# Side-chain requirements of a minibinder for an SMI1/KNR4 family protein

An aspartate on a β-strand, set between a histidine-bearing loop and a hydrophobic patch, distinguishes this site on the SMI1/KNR4 family protein from Erysipelothrix. All structures and binding outcomes below are computed, not measured.

Target sequence: MKSNYKKLIANLTNKGIIFAEGMSEYDFKIIEDKLNVIFPSQLKEFLSCGVPISKGFYNWKDLSNQNIEQIKQMIERPFLDILKEIENENYWCENWGEKPNDLEKAIKIYNSEYERAPKIIPFYSHRYIVGVANDKNMKILSIAGSDIICYSDNLESYLQIEFKIKEFDNSADCKNIPFWSNLIYD

Starting minibinder: MKLTREELLEIAQEFFRKFPPYADPFDDPEAQIREIAIRALAKGRYGTDSFYQELAARIRARE

Predicted complex (target, then binder):
């Protein structure tokens, strides 16, 4: 994890990604407080080596109100997109039980399911990092409403695939993530 | 049967119209096509969506 991230950053830089200086412990505490999130330790290890600031990445060192609000909107976007599908497209996950006929009751169930879900952190456009309790590996999901795929099951592989250092790893495993795995795998 | 590059691009453009990306890092046609190809291969492996299953089969036939 340690020296591997420095090599990974060098390879990503060769692909044209621009990196700002890595985040300090102080930087993490500020942004976590402002966003009310907790970064998984593997993500902190990566971001302490360098912060990708090229188009599509979220700049965790930019504390402007505009940037913070944009990040908050993207944190909420999966919740809101799926809610719109429940309301307008009759979407329902069978693992939530039978869909009530009453839309207000359906939304209440969905809200409860989503609130108990592991929290997600946007990383690159609609790619989201989710940490699972008692599992050191982060999973990277690509979330487009209820259309969700397991993009990668670790951060290094994810970045290598996204930026064409290696081919898409269709063998990645995102099972056993409460809430999210049910949407990915049905 | 084979999907053409143009057919993949049309599918990708429809996807991105419905789900506009943050900061638009997918403005390159190759990136857009690649996104749909990756999603199709993933969803086709899961077996959960007949559209993506058919798309994955067509992508594999190109190879």
């Amino acid at each position: 994890m340690k020296s591997n991230y420095k090599k990974l950053i060098a390879n990503l830089t060769n692909k044209g990604i621009i990196f700002a200086e890595g985040m300090s412990e102080y930087d993490f505490k500020i942004i976590e407080d402002k966003l009310n999130v907790i970064f998984p330790s593997q993500l902190k290890e990566f971001l302490s080596c360098g912060v990708p600031i090229s188009k599509g990445f979220y700049n965790w060192k930019d504390l402007s109100n505009q940037n913070i609000e944009q990040i908050k909107q993207m944190i909420e976007r999966p919740f809101l997109d799926i809610l719109k599908e429940i309301e307008n497209e009759n979407y329902w996950c069978e693992n939530w039980g039978e869909k009530p006929n009453d839309l207000e009751k359906a939304i209440k169930i969905y809200n409860s399911e989503y609130e108990r879900a592991p929290k997600i952190i946007p990383f690159y456009s609609h790619r989201y990092i989710v940490g699972v309790a008692n599992d050191k590996n982060m999973k990277i999901l690509s979330i487009a409403g209820s259309d969700i795929i397991c993009y990668s099951d670790n951060l290094e592989s994810y970045l290598q695939i996204e930026f064409k250092i290696k081919e898409f790893d269709n063998s990645a495993d995102c099972k056993n993530i409460p809430f999210w795995s049910n949407l990915i795998y049905d | 049967m084979k999907l053409t590059r143009e057919e993949l691009l049309e599918i990708a453009q429809e996807f991105f119209r419905k789900f506009p990306p943050y900061a638009d890092p997918f403005d390159d046609p190759e990136a857009q096509i690649r996104e749909i190809a990756i999603r199709a291969l993933a969803k086709g492996r899961y077996g959960t969506d007949s559209f993506y299953q058919e798309l994955a089969a067509r992508i594999r036939a190109r190879e």

The aspartate, target Asp147, meets Arg39, Lys43 and Tyr52 of the 63-residue binder. Each step mutates the template, meaning the best design so far. Mutated residues always belong to the binder, and their contact partners to the target.

## 1. Phe19His/Pro21Glu/Asp24Glu/Asp27Pro

In the binder's loop, Phe19 rests on target Ala144 and Gly145, Pro21 grazes Ser125, Asp24 grazes Lys55, and Asp27 forms a salt bridge with that lysine. Predicted affinity decreases. Glu21 reaches target Arg77 and Glu24 takes over the bridge, but His19 only brushes Ala144 and Pro27 disengages. Lost packing or proline's constrained backbone may outweigh the new contacts.

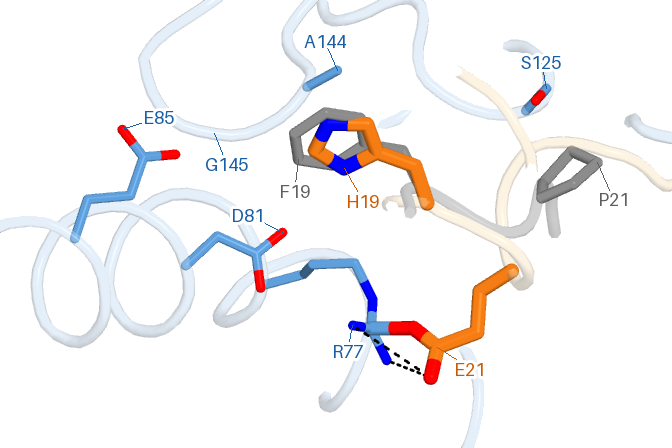
Phe19His/Pro21Glu near target Arg77, Ser125 and Ala144, with old side chains gray, new ones orange and target residues blue. The close-ups each come from a single predicted structure, whose polar contacts are dashed; the text follows the consensus of the predictions, so the two can differ.

## 2. Phe15Thr/Phe19Leu/Asp27Glu/Ala42Trp

Both phenylalanines cover target Ala144, Asp27 pairs with Lys55, and Ala42 sits against Ile149 and Phe168. The result is a large predicted loss. Trp42 reaches target Ile184 and Tyr185, but the binder shifts and the other mutated positions lose most contact. The bulky indole may displace a binder already loosened around Ala144.

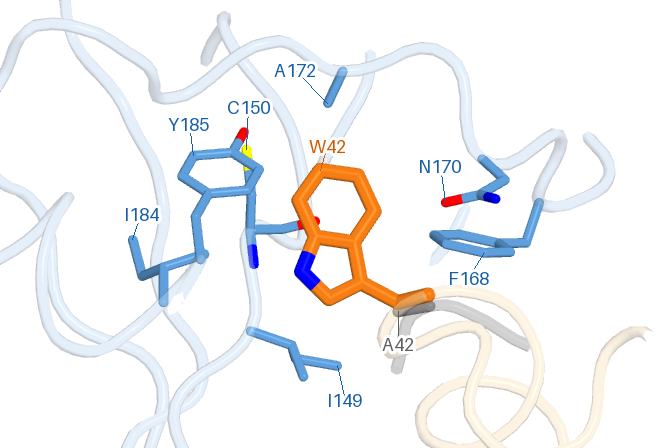
Ala42Trp with target Ile149, Phe168, Ile184 and Tyr185.

## 3. Leu41Asp/Arg45Met

Leu41 and Arg45, in the second helix, both hydrogen-bond to target Asn170. The mutations are predicted to be harmless but bring no gain, so neither is kept. Asp41 retains the backbone bond and touches target Phe168, while Met45 has no lasting partner, suggesting that the arginine's contacts are dispensable or compensated.

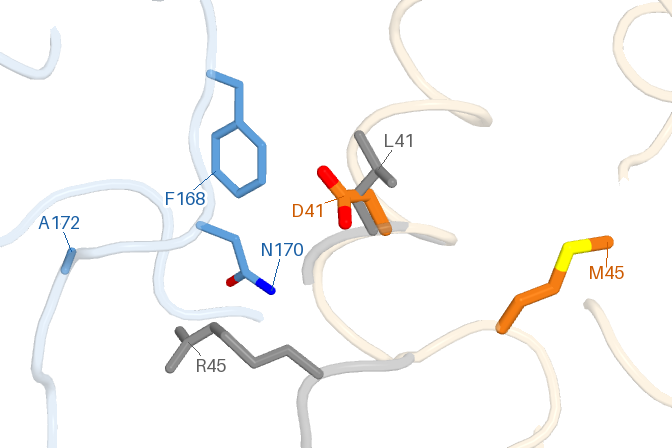
Leu41Asp/Arg45Met with target Phe168, Asn170 and Ala172.

## 4. Phe19Tyr/Arg34Lys/Ile38Val/Tyr46Met

Phe19 covers target Ala144, Arg34 bonds to the Ile161 backbone, Ile38 meets Tyr151 and Phe168, and Tyr46 lies on Ile149, Ile184 and Tyr185. Predicted affinity is essentially unchanged, and the template stays. These contacts all survive, probably because each replacement keeps the relevant chemistry. Tyr19 adds a hydrogen bond to target Glu85, while Met46 forfeits one to Cys150.

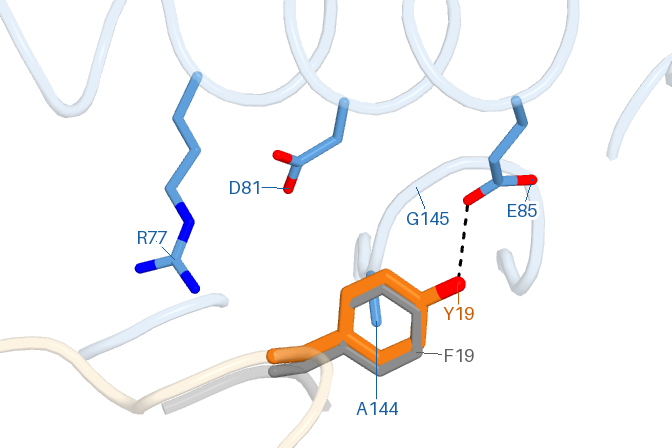
Phe19Tyr with target Glu85, Ala144 and Gly145.

## 5. Phe15Ser/Tyr22Pro

Phe15 touches target Ala144, while Tyr22 nestles among Gly56, Tyr58, Met74 and Ser125. The variant underperforms severely in silico. It docks differently, with Ser15 detached and Pro22 against target His126, still bonded through its backbone to Ser125. Removing both rings probably sacrifices packing that orients the binder.

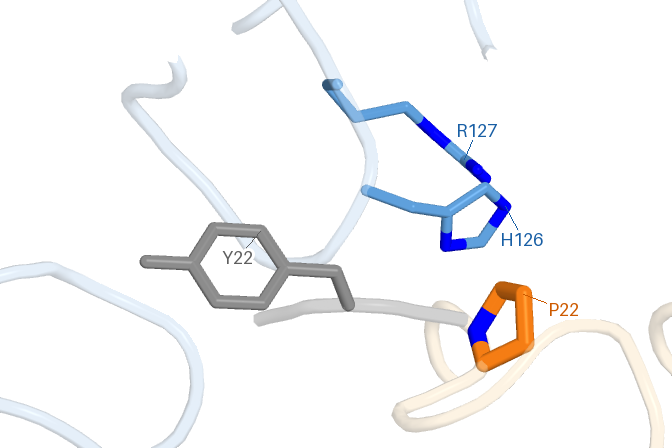
Tyr22Pro near target His126 and Arg127, with the old binder superposed on the new pose.

## 6. Glu35Asp/Lys43His/Tyr52His

Glu35 engages target His126 and Arg127, Lys43 lies along Asp147 and Ile149, and Tyr52 hydrogen-bonds to Asp147. A predicted loss follows. In a shifted pose, Asp35 keeps Arg127 but trades His126 for Ser142, His43 bonds to Asp147, and His52 disengages. The shorter side chains may be unable to span the original distances.

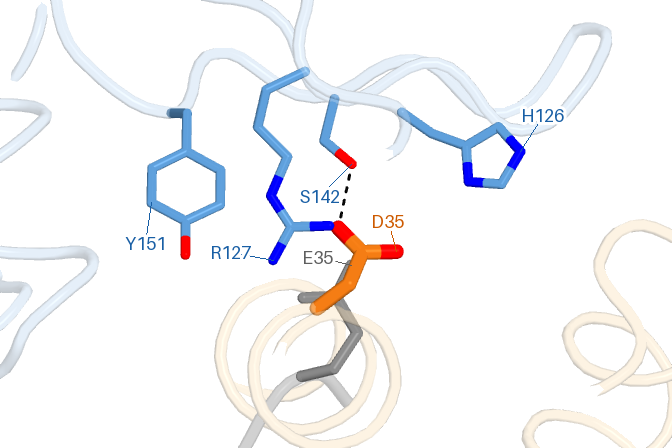
Glu35Asp with target His126, Arg127 and Ser142.

## 7. Phe15Trp/Phe16Asn/Glu35Asp/Arg39Lys

Phe15 meets target Ala144, Phe16 skims His126, Glu35 pairs with Arg127, and Arg39 bonds to both side chain and backbone of Ser142 and Asp147. Predicted affinity decreases sharply, and the binder cannot be placed reliably. Lysine keeps the charge but lacks arginine's planar array of hydrogen-bond donors, a plausible cause that this combination does not isolate.

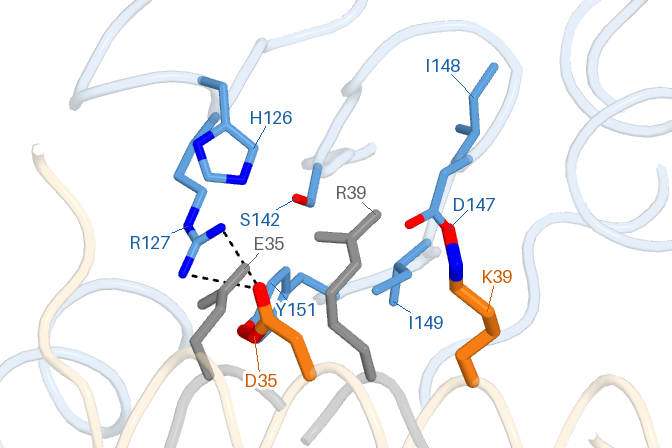
Arg39Lys/Glu35Asp with target Arg127, Ser142 and Asp147.

## 8. Phe15Leu/Lys18Thr

In the first helix, Phe15 leans on target Ala144 and Lys18 forms a salt bridge with Glu89. The pair of mutations is predicted to be very harmful. Neither new residue holds a contact, the binder moves, and its Phe19 leaves target Ala144 and Gly145. This helix may therefore help position the adjoining loop.

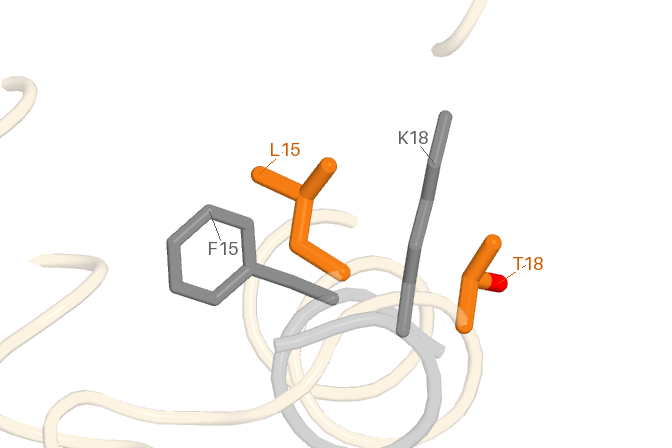
Phe15Leu/Lys18Thr, with the old binder superposed on the new pose.

## 9. Lys18Leu/Asp27Glu/Glu35Leu/Tyr46Asn

Lys18, Asp27 and Glu35 pair with target Glu89, Lys55 and Arg127 respectively, and Tyr46 covers the hydrophobic patch. The predicted loss is large, and no dependable arrangement emerges. Nonpolar leucines facing charges, and a polar asparagine facing hydrophobic surface, are all likely mismatches.

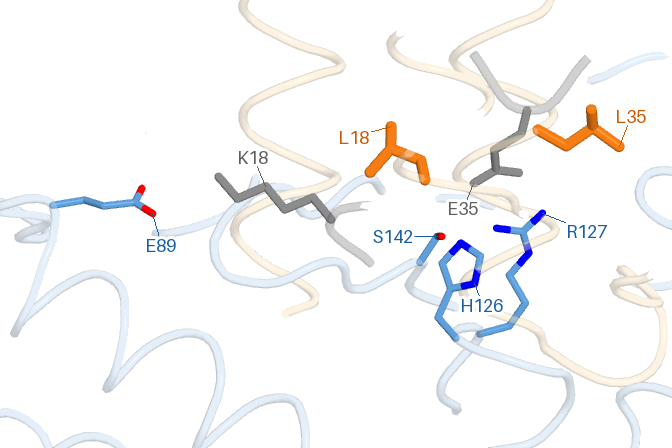
Glu35Leu/Lys18Leu near target Glu89, His126 and Arg127, with the variant superposed on the earlier pose.

## 10. Glu35Asp/Arg39Tyr/Tyr52Lys

Glu35 bridges to target Arg127, while Arg39 and Tyr52 converge on Asp147. This combination greatly underperforms in silico, leaving the binding mode unresolved. Tyrosine cannot reproduce arginine's salt bridge, and a charge at binder position 52 apparently does not rescue the network.

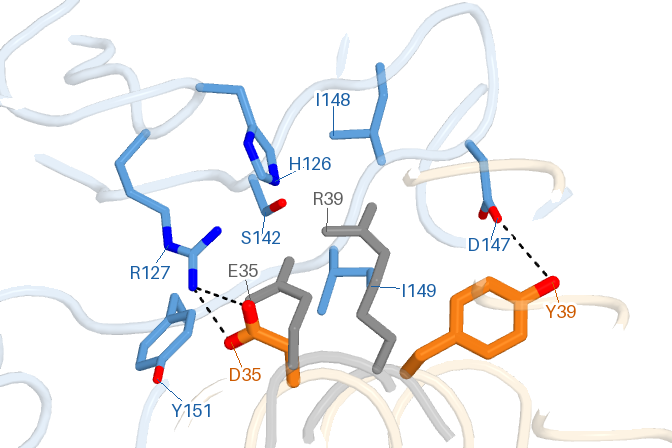
Arg39Tyr/Glu35Asp with target Arg127, Ser142 and Asp147.

## 11. Phe16Met/Pro20Met/Tyr52Phe

Phe16 brushes target His126, the Pro20 backbone bonds to Arg77, and Tyr52 bonds to Asp147. Together the mutations are predicted to be harmful. Met20 finds target His126 but loses the Arg77 bond, and Met16 and Phe52 lack stable partners. The missing tyrosine hydroxyl may matter, as may a loop freed from proline's restraint.

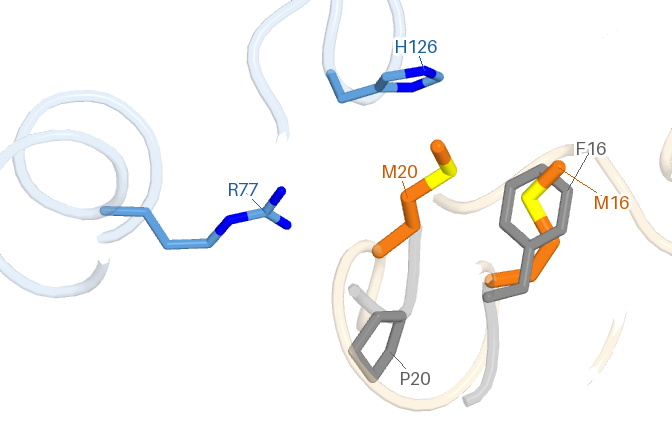
Pro20Met/Phe16Met with target Arg77 and His126.

## 12. Lys2Pro/Phe19His

Lys2 has no persistent partner, and Phe19 rests on target Ala144 and Gly145. Predicted affinity increases, and this variant replaces the starting design as template. His19 retains only Ala144 and Pro2 stays off the interface, so contacts do not explain the gain. His19 also featured in the loss at step 1, which suggests that accompanying mutations matter.

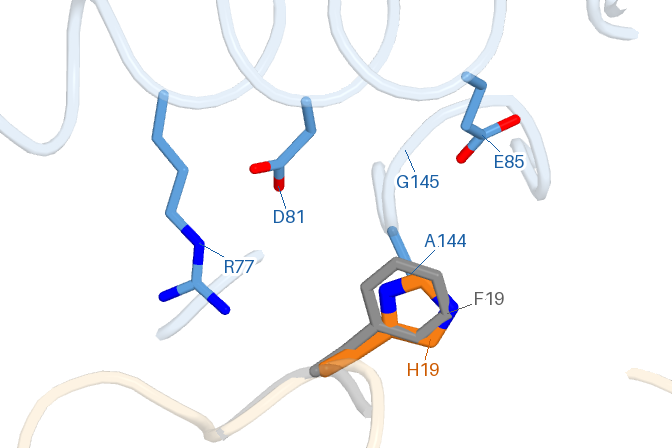
Phe19His with target Arg77, Ala144 and Gly145.

## 13. Arg34Trp/Tyr52His

Arg34 bonds to the backbone of target Ile161 and lies against Lys164, while Tyr52 bonds to Asp147. A large predicted loss results, with no trustworthy placement. Tryptophan may fit poorly where flexible lysine is tolerated, and histidine may again fall short of Asp147.

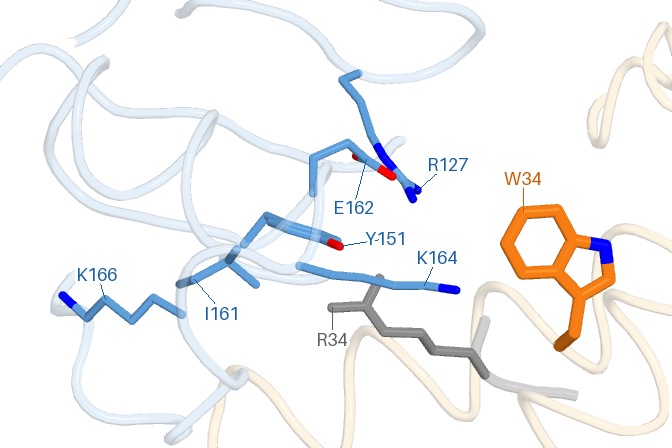
Arg34Trp near target Ile161, Glu162 and Lys164, with the variant superposed on the earlier pose.

## 14. Arg34Met/Glu35Arg

Arg34 holds the backbone of target Ile161, and Glu35 links His126 and Arg127. The variant underperforms in silico. In a different pose, Met34 meets target Tyr151 and Arg35 takes Ser142 and Asp147, the partners of Arg39 in the template. Repulsion from target Arg127 may drive this rearrangement.

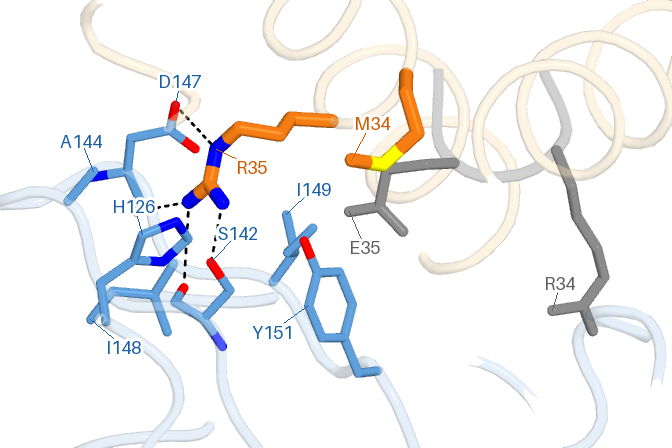
Glu35Arg/Arg34Met near target Ser142, Asp147 and Tyr151, with the old binder superposed on the new pose.

## 15. His19Arg/Asp24Tyr/Arg45His/Tyr46Val

His19 touches target Ala144, Asp24 and Arg45 graze Lys55 and Asn170 respectively, and Tyr46 engages Cys150, Ile184 and Tyr185. Predicted affinity decreases steeply. Arg19 gains a salt bridge to target Asp147 and Tyr24 leans on Lys55, but His45 and Val46 are detached, and binder Tyr22 loses its bond to Ser125. Valine, unlike methionine, is probably too short for the hydrophobic patch.

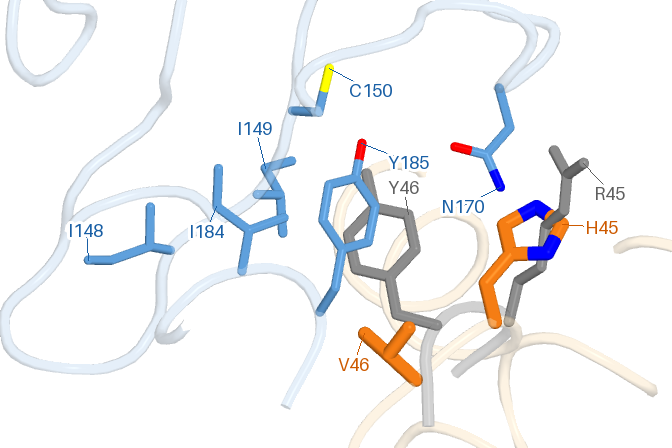
Tyr46Val/Arg45His with target Cys150, Asn170, Ile184 and Tyr185.

## 16. Ala23Gly/Asp24Glu/Asp27Phe/Lys43Glu

Ala23 and Asp24 skim target Lys55, Asp27 pairs with it, and Lys43 bonds to the backbones of Ile148, Leu183 and Ile184. The set is predicted to be very harmful, and the complex is too uncertain to interpret. Glu43 would bring negative charge toward carbonyl oxygens and target Asp147, while Phe27 cannot form a salt bridge, so either could contribute.

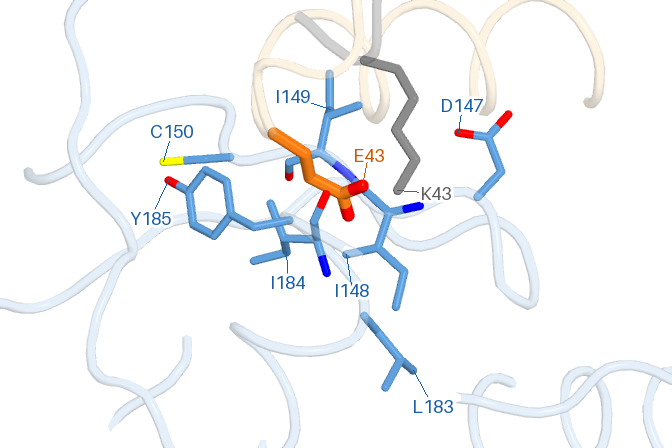
Lys43Glu near target Asp147, Ile148, Leu183 and Ile184, with the variant superposed on the earlier pose.

## 17. Pro21Glu/Phe51Tyr/Arg62Ser

Pro21 lightly contacts target Ser125 and His126, whereas Phe51 and Arg62 lie off the interface. The variant outperforms the template in silico and replaces it. Glu21 lies against target Met74 and forms a salt bridge with Arg77, despite nearby Asp81. Binder Tyr22 leaves target Gly56 and Tyr58 for Arg77, His126 and a hydrogen bond to Tyr128. This reseated loop is the likeliest cause, although Tyr51 and Ser62 could act indirectly.

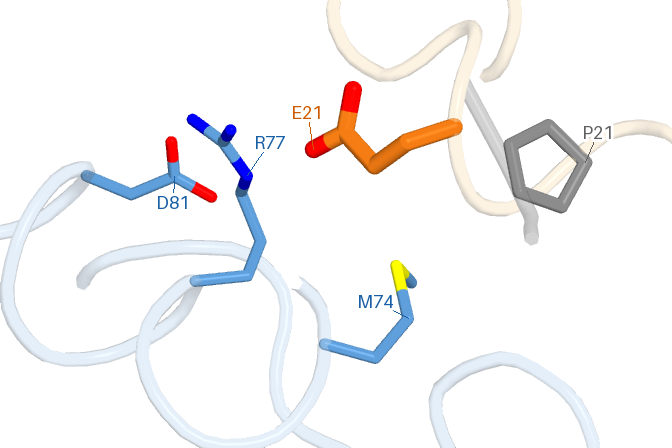
Pro21Glu near target Met74, Arg77 and Asp81, with the old binder superposed on the new pose.

## 18. Leu3Ile/Asp24Glu/Ala37Thr/Gly44Ala

Of these residues only Asp24 consistently touches the target, at Lys55. The outcome is a predicted gain, and the mutations are kept. Glu24 stays against Lys55 and the others remain unengaged, while binder Lys43 and Thr48 settle onto target Asp147 and Tyr185 respectively. Alanine may steady the second helix better than glycine, though no mutation can be credited alone.

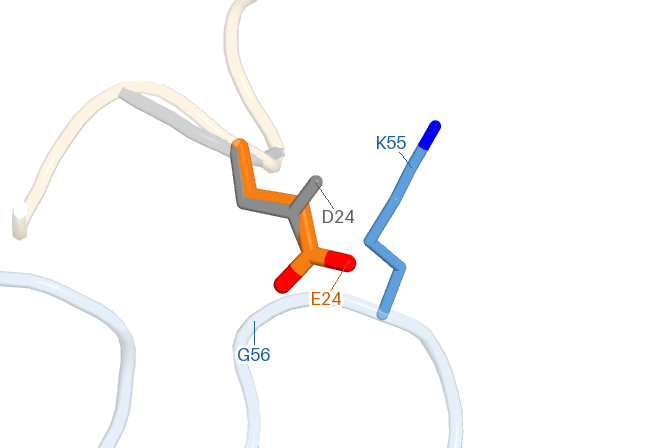
Asp24Glu with target Lys55 and Gly56.

## The resulting design and the preferences of the site

The best design combines steps 12, 17 and 18 and far outperforms the starting binder in silico, with a confidently modelled interface.

Final sequence: MPITREELLEIAQEFFRKHPEYAEPFDDPEAQIREITIRALAKARYGTDSYYQELAARIRASE

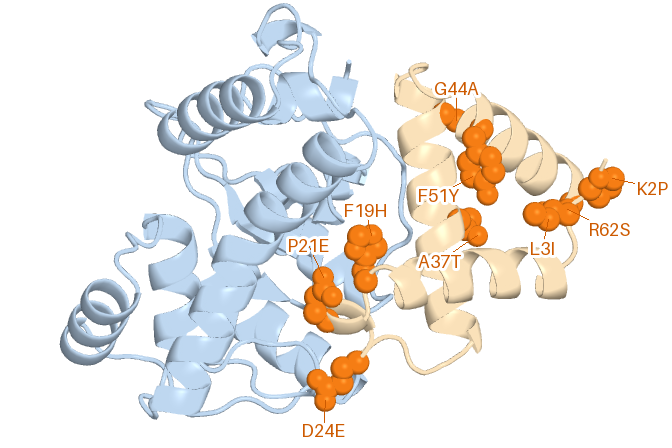
The final complex, with the target pale blue, the binder pale orange and side chains that differ from the start as orange spheres.

Because mutations come in groups, preferences at single positions remain inferences. At the polar centre, the predictions favor binder Arg39, Lys43 and Tyr52 around target Asp147, Glu35 facing His126 and Arg127, and arginine or lysine at position 34 for the Ile161 backbone. On the hydrophobic side they favor an aliphatic residue at binder position 38, a small one at 42, and tyrosine or methionine at 46.

In the binder's first helix and loop, they favor Phe15 and a ring at position 19 against target Ala144, Tyr22 beside Ser125, Glu21 facing Arg77, and Asp27 facing Lys55. Asp27Pro is the only mutation from step 1 absent from the final design, making it the main suspect in that loss. Binder positions 41 and 45 appear tolerant. The predictions argue against replacing the rings at 15 and 22, truncating 46, placing tryptophan at 34 or 42, and shortening or reversing the charged side chains of the polar centre.